# Side-chain replacements in a minibinder against SaeR

Target, response regulator SaeR from Bacillota: MCIDQIQHKVTVDNQEISLTSREFDILHILAVNRGVVLSSETIFRKVWKEEYYQSNNTVMVHISRIRDKIEKHMNGQKLIQTVWGVGYKIEK

Starting binder, 92 residues: SLEGMRRAAREIFERVVGEPNEEAEQALQGVENNPEFIFYVKAVLSGEGTEDEIRNAYEASKAAYYEAAYLAGISRDRAKKAFAELIDILNN

Modelled complex:
Amino acid sequence: MCIDQIQHKVTVDNQEISLTSREFDILHILAVNRGVVLSSETIFRKVWKEEYYQSNNTVMVHISRIRDKIEKHMNGQKLIQTVWGVGYKIEK
Amino acid sequence: SLEGMRRAAREIFERVVGEPNEEAEQALQGVENNPEFIFYVKAVLSGEGTEDEIRNAYEASKAAYYEAAYLAGISRDRAKKAFAELIDILNN
Repeated sequence: MCIDQIQHKVTVDNQEISLTSREFDILHILAVNRGVVLSSETIFRKVWKEEYYQSNNTVMVHISRIRDKIEKHMNGQKLIQTVWGVGYKIEK
Repeated sequence: SLEGMRRAAREIFERVVGEPNEEAEQALQGVENNPEFIFYVKAVLSGEGTEDEIRNAYEASKAAYYEAAYLAGISRDRAKKAFAELIDILNN
């Protein structure tokens, strides 16, 4: 998987994956922090640059959308892992 | 009813997964108690709620269910079919 921050492009096996601006930003921050678990609050604050509120499902919904768009090109491999009760990560 | 839909959500999940691991079980309990899931079920049954509120509740409910499925290790395709079955029960 290749992530191009300048062109806001993601490629998997030479296929370009179309992500929204928010979806790309989430994927990018997780990829830059591979191996680190980022909480939904951390992801929301960095991507939306807004105050985080309780019961905010925004990050979870976007993670689900990213998974829909990317994992079909990954032959059942998981890209974004959920660490239940903590957050999300991409492994190195 | 809400309790009927909670039971349906669990029964469908367990049929697809078998015995969920502890994280998947906690995530499934999180679906049953998710305010957006509760709102969505009640909105469909009552016919109340704005189009935007119902759509947002649907998306949050779907993402939460998919999260539980993801933790259980089932394929995305199976998770989609399971959630579609649940929604079909609610609308019939």

The site on the target comprises a helical face from Asn57 to Glu71, loop residues including Lys78, Ile80 and Trp84, and strand residues including Thr82 and Tyr88. The binder meets it with helices 2, 4 and 5. All structures and binding outcomes here are computed, not measured.

Each step makes two replacements in the parent sequence, the best design so far, and is compared with it. Replacements are carried forward only where stated. Residues belong to the binder unless marked as the target's.

## 1. Positions 26 and 76

This step puts tryptophan in place of Gln26, which packs and hydrogen-bonds with target Trp84, and asparagine in place of Arg76, which hydrogen-bonds to target Ser64 and forms a salt bridge with target Asp68. According to the structural model, the pair greatly decreases binding. No reliable pose emerges. Asparagine lacks arginine's reach and charge, although the bulky tryptophan could also be responsible.

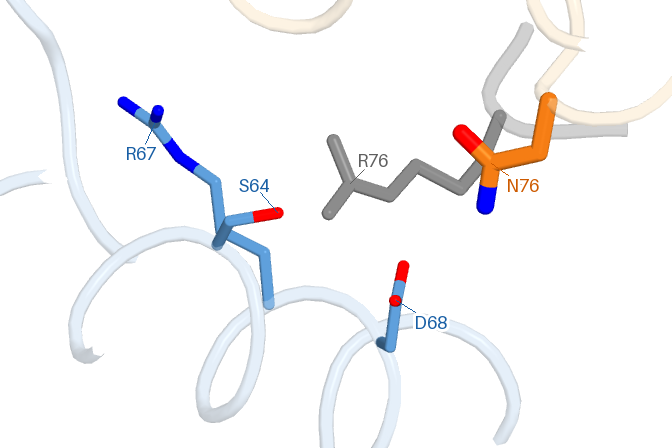
Asparagine in place of Arg76 beside target Ser64, Arg67 and Asp68, with the old side chain gray, the new one orange and target residues blue. Each close-up shows one of several predicted models, with close polar atoms joined by dashes; the discussion ignores those that don't recur across predictions.

## 2. Positions 59 and 64

Leucine goes in place of Glu59, which grazes target Val61 and Arg65, and valine in place of Ala64, which rests on target Met60. The double replacement severely compromises predicted affinity. The model cannot place the binder with confidence. A branched valine may crowd target Met60, or the loss of negative charge near target Arg65 may matter.

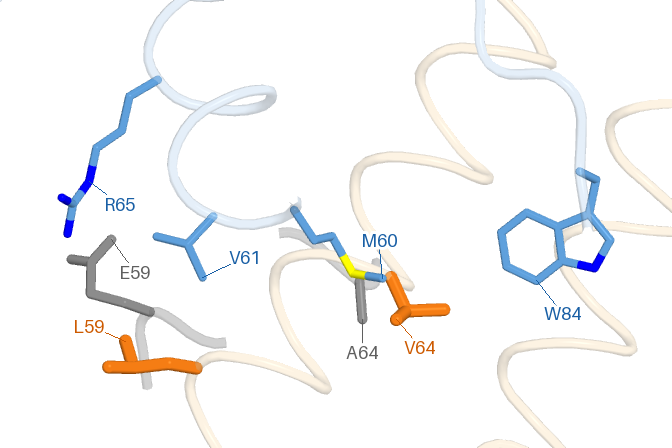
Valine in place of Ala64 and leucine in place of Glu59, with target Met60, Val61, Arg65 and Trp84.

## 3. Positions 36 and 73

Glutamine goes in place of Glu36, at the margin of target Asn57, and aspartate in place of Gly73, a loop residue in faint contact with target Lys78. Following these replacements, the target is predicted to be bound better than by the parent sequence. Gln36 remains marginal, while Asp73 forms a salt bridge with target Lys78. That charge pair is the likelier cause, though neither replacement is tested alone. Both are carried forward.

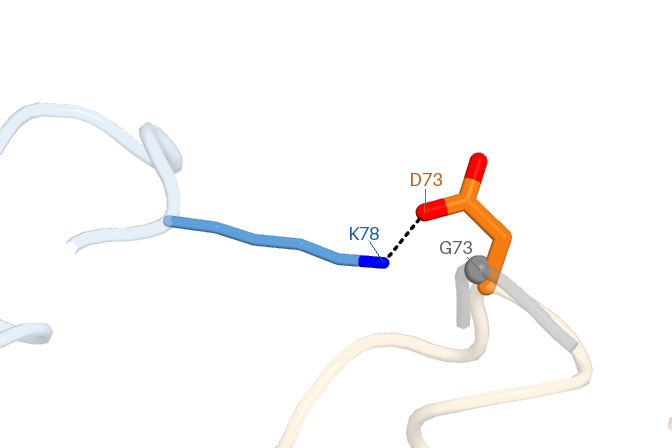
Aspartate in place of Gly73, with target Lys78.

## 4. Positions 60 and 64

Valine is introduced in place of Ala60, which lies against target Asn57, and serine in place of Ala64, against target Met60. What this produces in the model is essentially unaltered binding. Both new residues keep those contacts, although a salt bridge between Lys80 and target Asp68 disappears. These modest increases in size appear to fit.

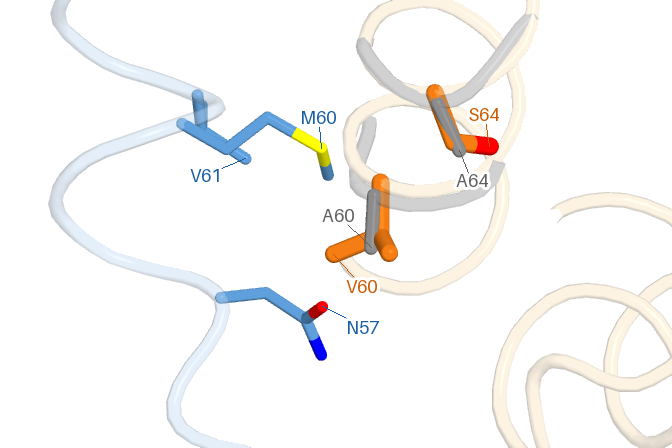
Valine in place of Ala60 and serine in place of Ala64, with target Asn57, Met60 and Val61.

## 5. Positions 26 and 64

Alanine in place of Gln26, a partner of target Trp84, accompanies serine in place of Ala64, next to target Met60. As a result, predicted affinity decreases. Both positions still pack against their partners, but alanine cannot make glutamine's hydrogen bond. That loss may contribute, as may a polar hydroxyl beside the nonpolar methionine.

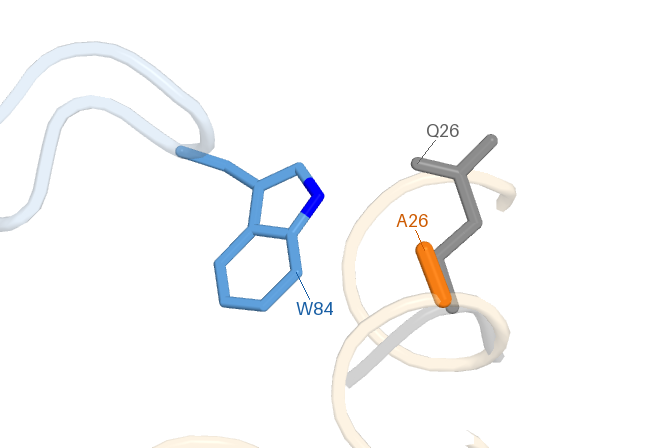
Alanine in place of Gln26, with target Trp84.

## 6. Positions 26 and 60

Alanine in place of Gln26, at target Trp84, is now paired with valine in place of Ala60, at target Asn57. This combination is expected to leave the complex about as strong as before. Packing persists and the hydrogen bond is again absent, so its loss alone seems not to explain step 5. Ala26 and Ser64 may carry small costs that add up, or Val60 may offset either.

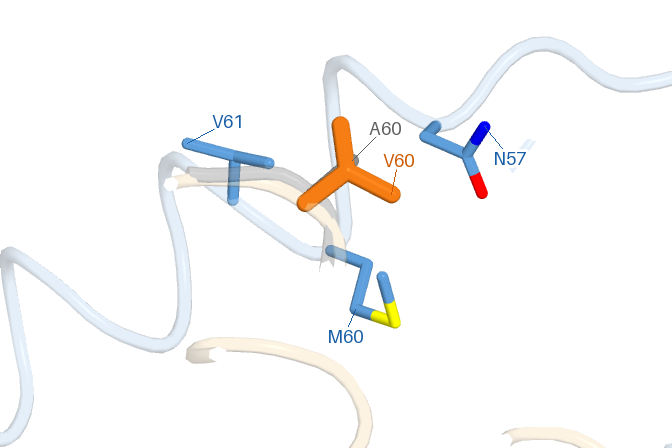
Valine in place of Ala60, with target Asn57, Met60 and Val61.

## 7. Positions 59 and 71

Aspartate goes in place of Glu59, on the fringe of target Val61 and Arg65, and lysine in place of Leu71, which packs against target Thr82 and Trp84. According to the structural model, binding falls steeply. The binder's position becomes uncertain. A charge on this largely nonpolar patch is the plausible cause, though aspartate also suits a helix less well than glutamate.

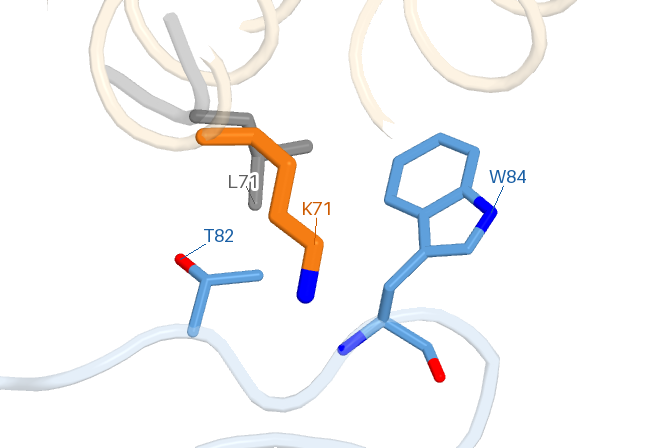
Lysine in place of Leu71, with target Thr82 and Trp84.

## 8. Positions 60 and 78

Valine in place of Ala60, beside target Asn57, comes with glutamate in place of Arg78, which has no lasting contact with the target. The replacements largely spare predicted affinity. Val60 keeps its packing and Glu78 stays out of the interface, which probably explains why the charge reversal is tolerated.

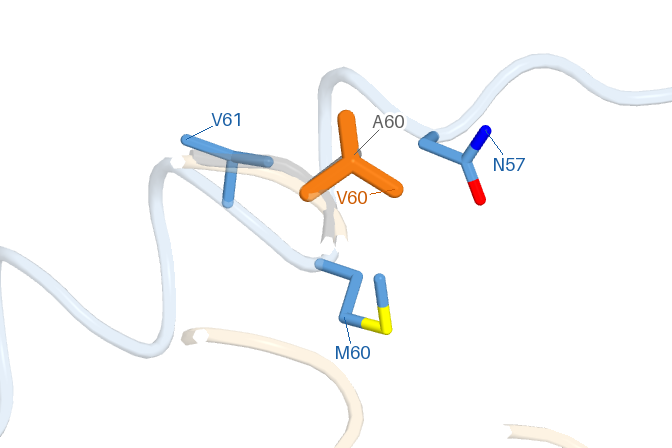
Valine in place of Ala60, near target Asn57, Met60 and Val61.

## 9. Positions 50 and 60

This step puts serine in place of Thr50, a loop residue outside the interface, and valine in place of Ala60, against target Asn57. Following these replacements, the target is expected to be bound about as well as by the parent sequence. Neither position changes partners. Valine seems to fit at 60 without adding a useful interaction.

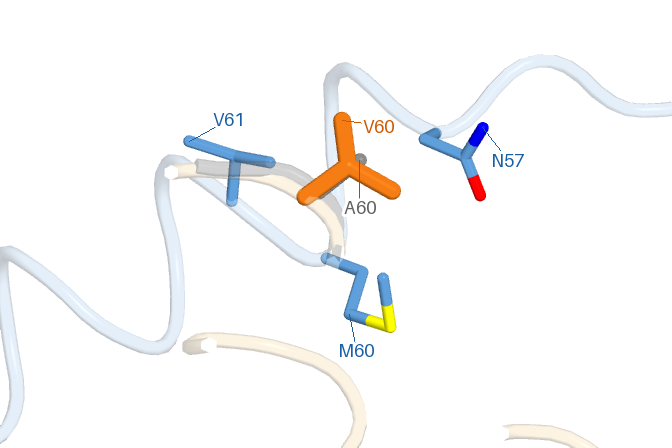
Valine in place of Ala60, alongside target Asn57, Met60 and Val61.

## 10. Positions 60 and 63

Glutamine goes in place of Ala60, at target Asn57, and leucine in place of Ala63, which sits against target Met60 and Val61. What this pair produces is much weaker predicted binding. No dependable complex is modelled. The alanines probably let helix 4 lie close to the target, and either longer side chain could push it away.

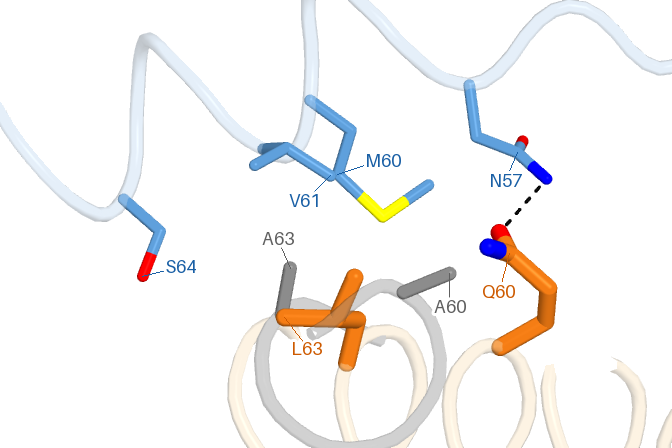
Glutamine in place of Ala60 and leucine in place of Ala63, with target Asn57, Met60, Val61 and Ser64.

## 11. Positions 26 and 76

Methionine in place of Gln26, at target Trp84, accompanies tyrosine in place of Arg76, which bonds to target Ser64 and Asp68. As a result, computed affinity drops sharply. The pose is unresolved. Since position 26 can accept alanine, suspicion falls mainly on tyrosine, which cannot supply the salt bridge.

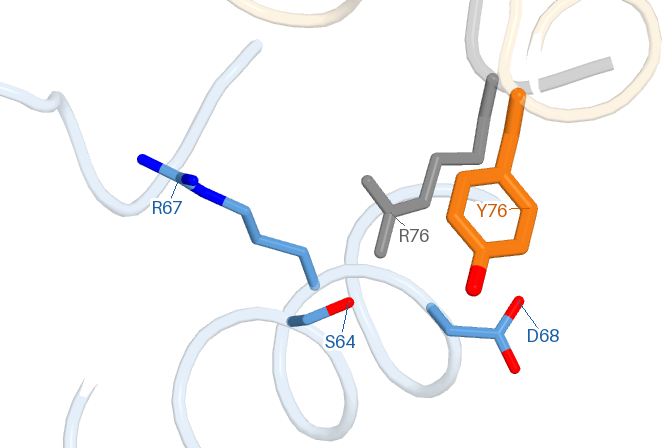
Tyrosine in place of Arg76, with target Ser64, Arg67 and Asp68.

## 12. Positions 63 and 70

Methionine goes in place of Ala63, against target Met60 and Val61, and glutamate in place of Tyr70. The tyrosine packs against target Arg67 and Lys78 and hydrogen-bonds to target Glu71, to the target backbone at Ile80 and, through its own backbone, to target Lys78. The pair is expected to weaken the complex greatly. No trustworthy arrangement results. Glutamate removes the ring and brings like charge toward target Glu71, while methionine may overfill position 63.

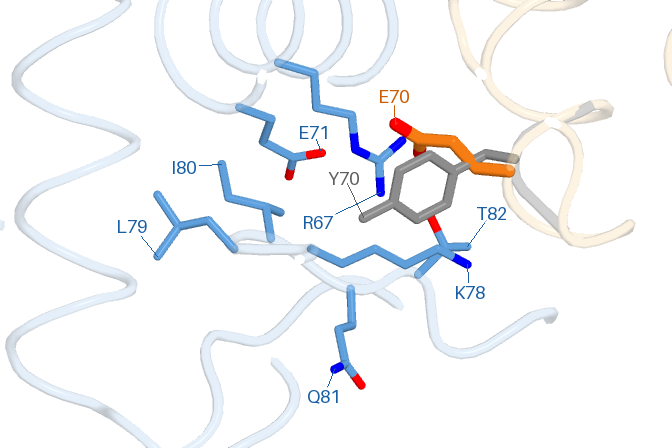
Glutamate in place of Tyr70, overlaid on the parent's pose, with target Arg67, Glu71, Lys78 and Ile80.

## 13. Positions 34 and 70

Threonine goes in place of Asn34, which brushes target Asn57, and tryptophan in place of Tyr70, among target Arg67, Glu71, Lys78 and Ile80. According to the structural model, these replacements greatly decrease binding. Thr34 has no persistent contact. Trp70 packs against target Arg67, Lys78, Gln81 and Thr82 and keeps the backbone bond to target Lys78, but loses the hydrogen bonds to target Glu71 and Ile80. The bond from Gln26 to target Trp84 also goes. Wider packing apparently cannot substitute for tyrosine's hydroxyl and fit, though Thr34 may share the cost.

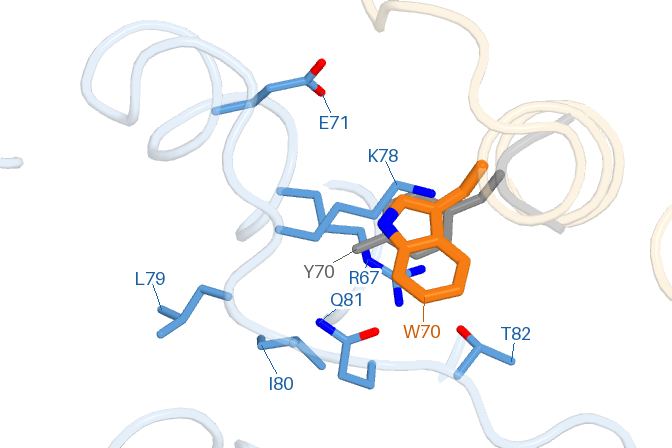
Tryptophan in place of Tyr70, with target Arg67, Glu71, Lys78, Ile80, Gln81 and Thr82.

## 14. Positions 26 and 27

Methionine in place of Gln26 and aspartate in place of Ala27 alter neighbors that both lie against target Trp84. The double replacement heavily compromises predicted affinity. The model finds no convincing pose. Pressing a carboxylate against the indole ring would strip it of water without offering a countercharge, although a methionine effect is not excluded.

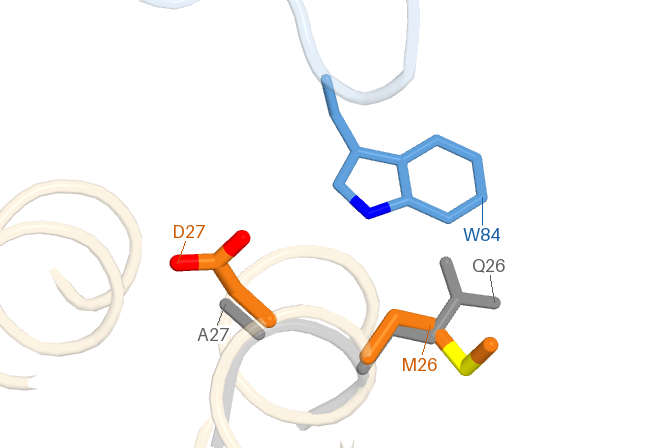
Methionine in place of Gln26 and aspartate in place of Ala27, with target Trp84.

## 15. Positions 71 and 76

Alanine goes in place of Leu71, which covers target Thr82 and Trp84, and histidine in place of Arg76, the partner of target Ser64 and Asp68. Following these replacements, the target is predicted to be bound far worse than by the parent sequence. The binder has no well-defined placement. Alanine probably leaves a gap, and the shorter, mostly neutral histidine is a poor stand-in for arginine.

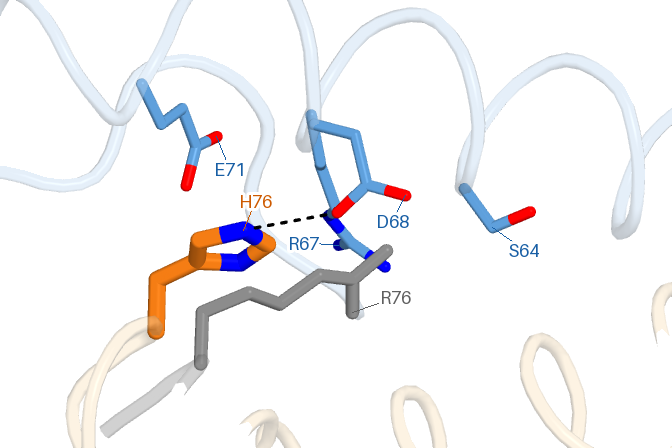
Histidine in place of Arg76, with target Ser64, Arg67, Asp68 and Glu71.

## 16. Positions 45 and 69

This step puts glutamate in place of Leu45, in helix 3, and phenylalanine in place of Ala69, in helix 4. Neither old residue has a stable contact with the target. What the pair produces is tighter predicted binding. The new residues also stay off the target, and Lys80 loses its salt bridge with target Asp68, so the contacts do not explain the gain. Altered packing within the binder is one possibility. Both replacements are carried forward.

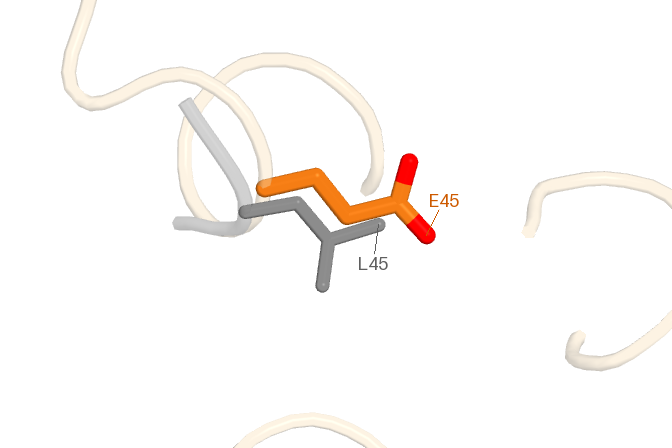
Glutamate in place of Leu45, with no target residue close enough to be drawn.

## 17. Positions 27 and 76

Aspartate in place of Ala27, against target Trp84, accompanies valine in place of Arg76, bonded to target Ser64 and Asp68. As a result, modelled affinity decreases greatly. No credible pose is obtained. Either could suffice: valine's side chain makes no polar bonds, and aspartate again puts charge against the ring.

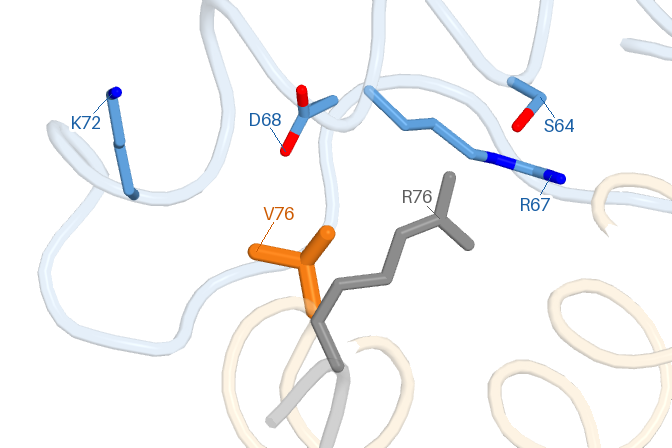
Valine in place of Arg76, with target Ser64, Arg67, Asp68 and Lys72.

## 18. Positions 27 and 70

Valine goes in place of both Ala27, at target Trp84, and Tyr70, which in this parent sequence packs against target Arg67, Glu71 and Lys78 and hydrogen-bonds with target Lys78 and Ile80. The pair is expected to weaken the complex substantially. The binding geometry is left undetermined. Valine probably offers too little reach at 70 and may be too bulky at 27.

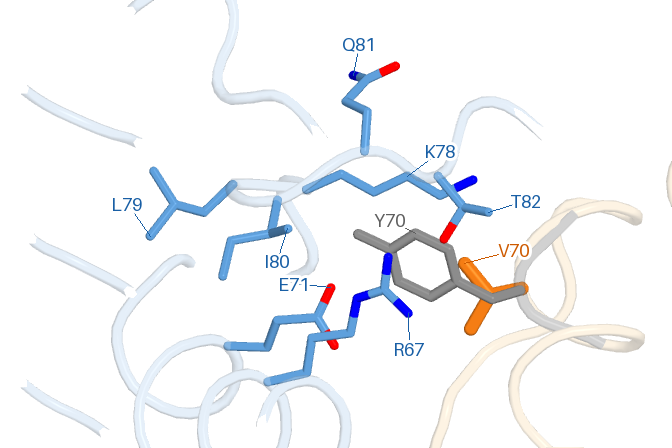
Valine in place of Tyr70, overlaid on the parent's pose, with target Arg67, Glu71, Lys78 and Ile80.

## 19. Positions 23 and 64

Arginine goes in place of Glu23, which leans on target Trp84, and tyrosine in place of Ala64, against target Met60. According to the structural model, binding decreases drastically. The binder cannot be positioned reliably. A ring is unlikely to fit where even valine may be too large, but the charge reversal at 23 could contribute.

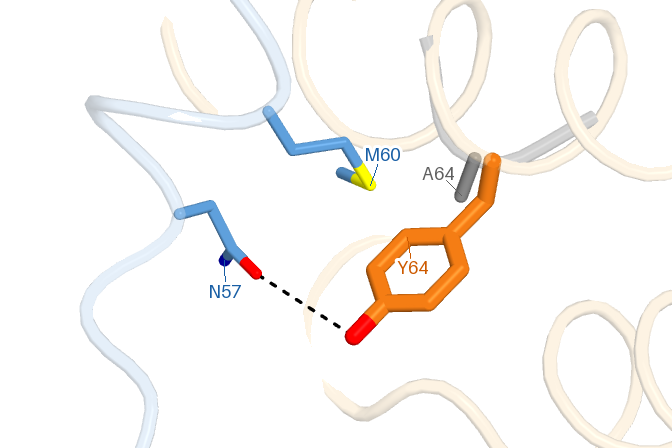
Tyrosine in place of Ala64, with target Asn57 and Met60.

## The resulting design

The best design, from step 16, carries Gln36, Glu45, Phe69 and Asp73: SLEGMRRAAREIFERVVGEPNEEAEQALQGVENNPQFIFYVKAVESGEGTEDEIRNAYEASKAAYYEAFYLADISRDRAKKAFAELIDILNN

It is predicted to bind far better than the starting sequence, with a confidently modelled interface. This includes hydrogen bonds from Asn34 to target Asn57 and from Glu67 to target Tyr88.

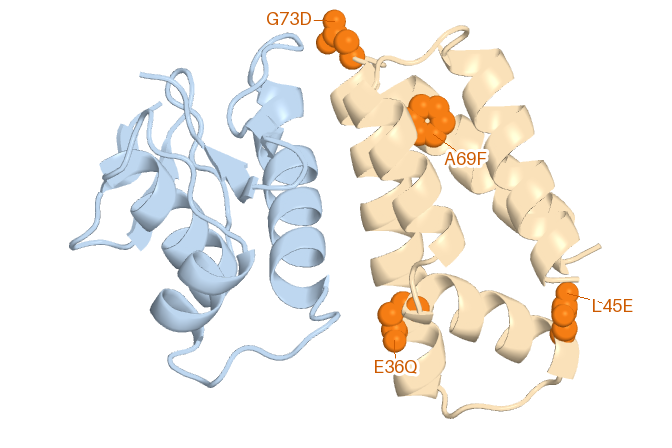
The whole final complex, with the target pale blue, the binder pale orange and side chains that differ from the start as orange spheres.

## What the predictions favor

The predictions favor a long, positive arginine at 76 for target Ser64 and Asp68, and tyrosine at 70, combining a ring with hydrogen bonding among target Arg67, Glu71, Lys78 and Ile80. An acid at 73 appears useful opposite target Lys78. Glu67, never varied, pairs with target Arg67 and hydrogen-bonds to target Thr82 and Tyr88.

Against target Asn57, Met60 and Val61, the predictions favor small side chains: alanine or valine at 60, and alanine at 63 and 64, where serine at 64 is tolerated only in one pairing. Target Trp84 is best served by nonpolar Leu71 and small Ala27, flanked by Glu23 and Gln26. Phe69 and Glu45 are favored together despite lying off the interface.

Since all replacements come in pairs, individual preferences remain inferences. The changes to avoid are bulk at 63 or 64, charge at 27 or 71, a smaller residue at 71, and any of the tested substitutes for Tyr70 or Arg76.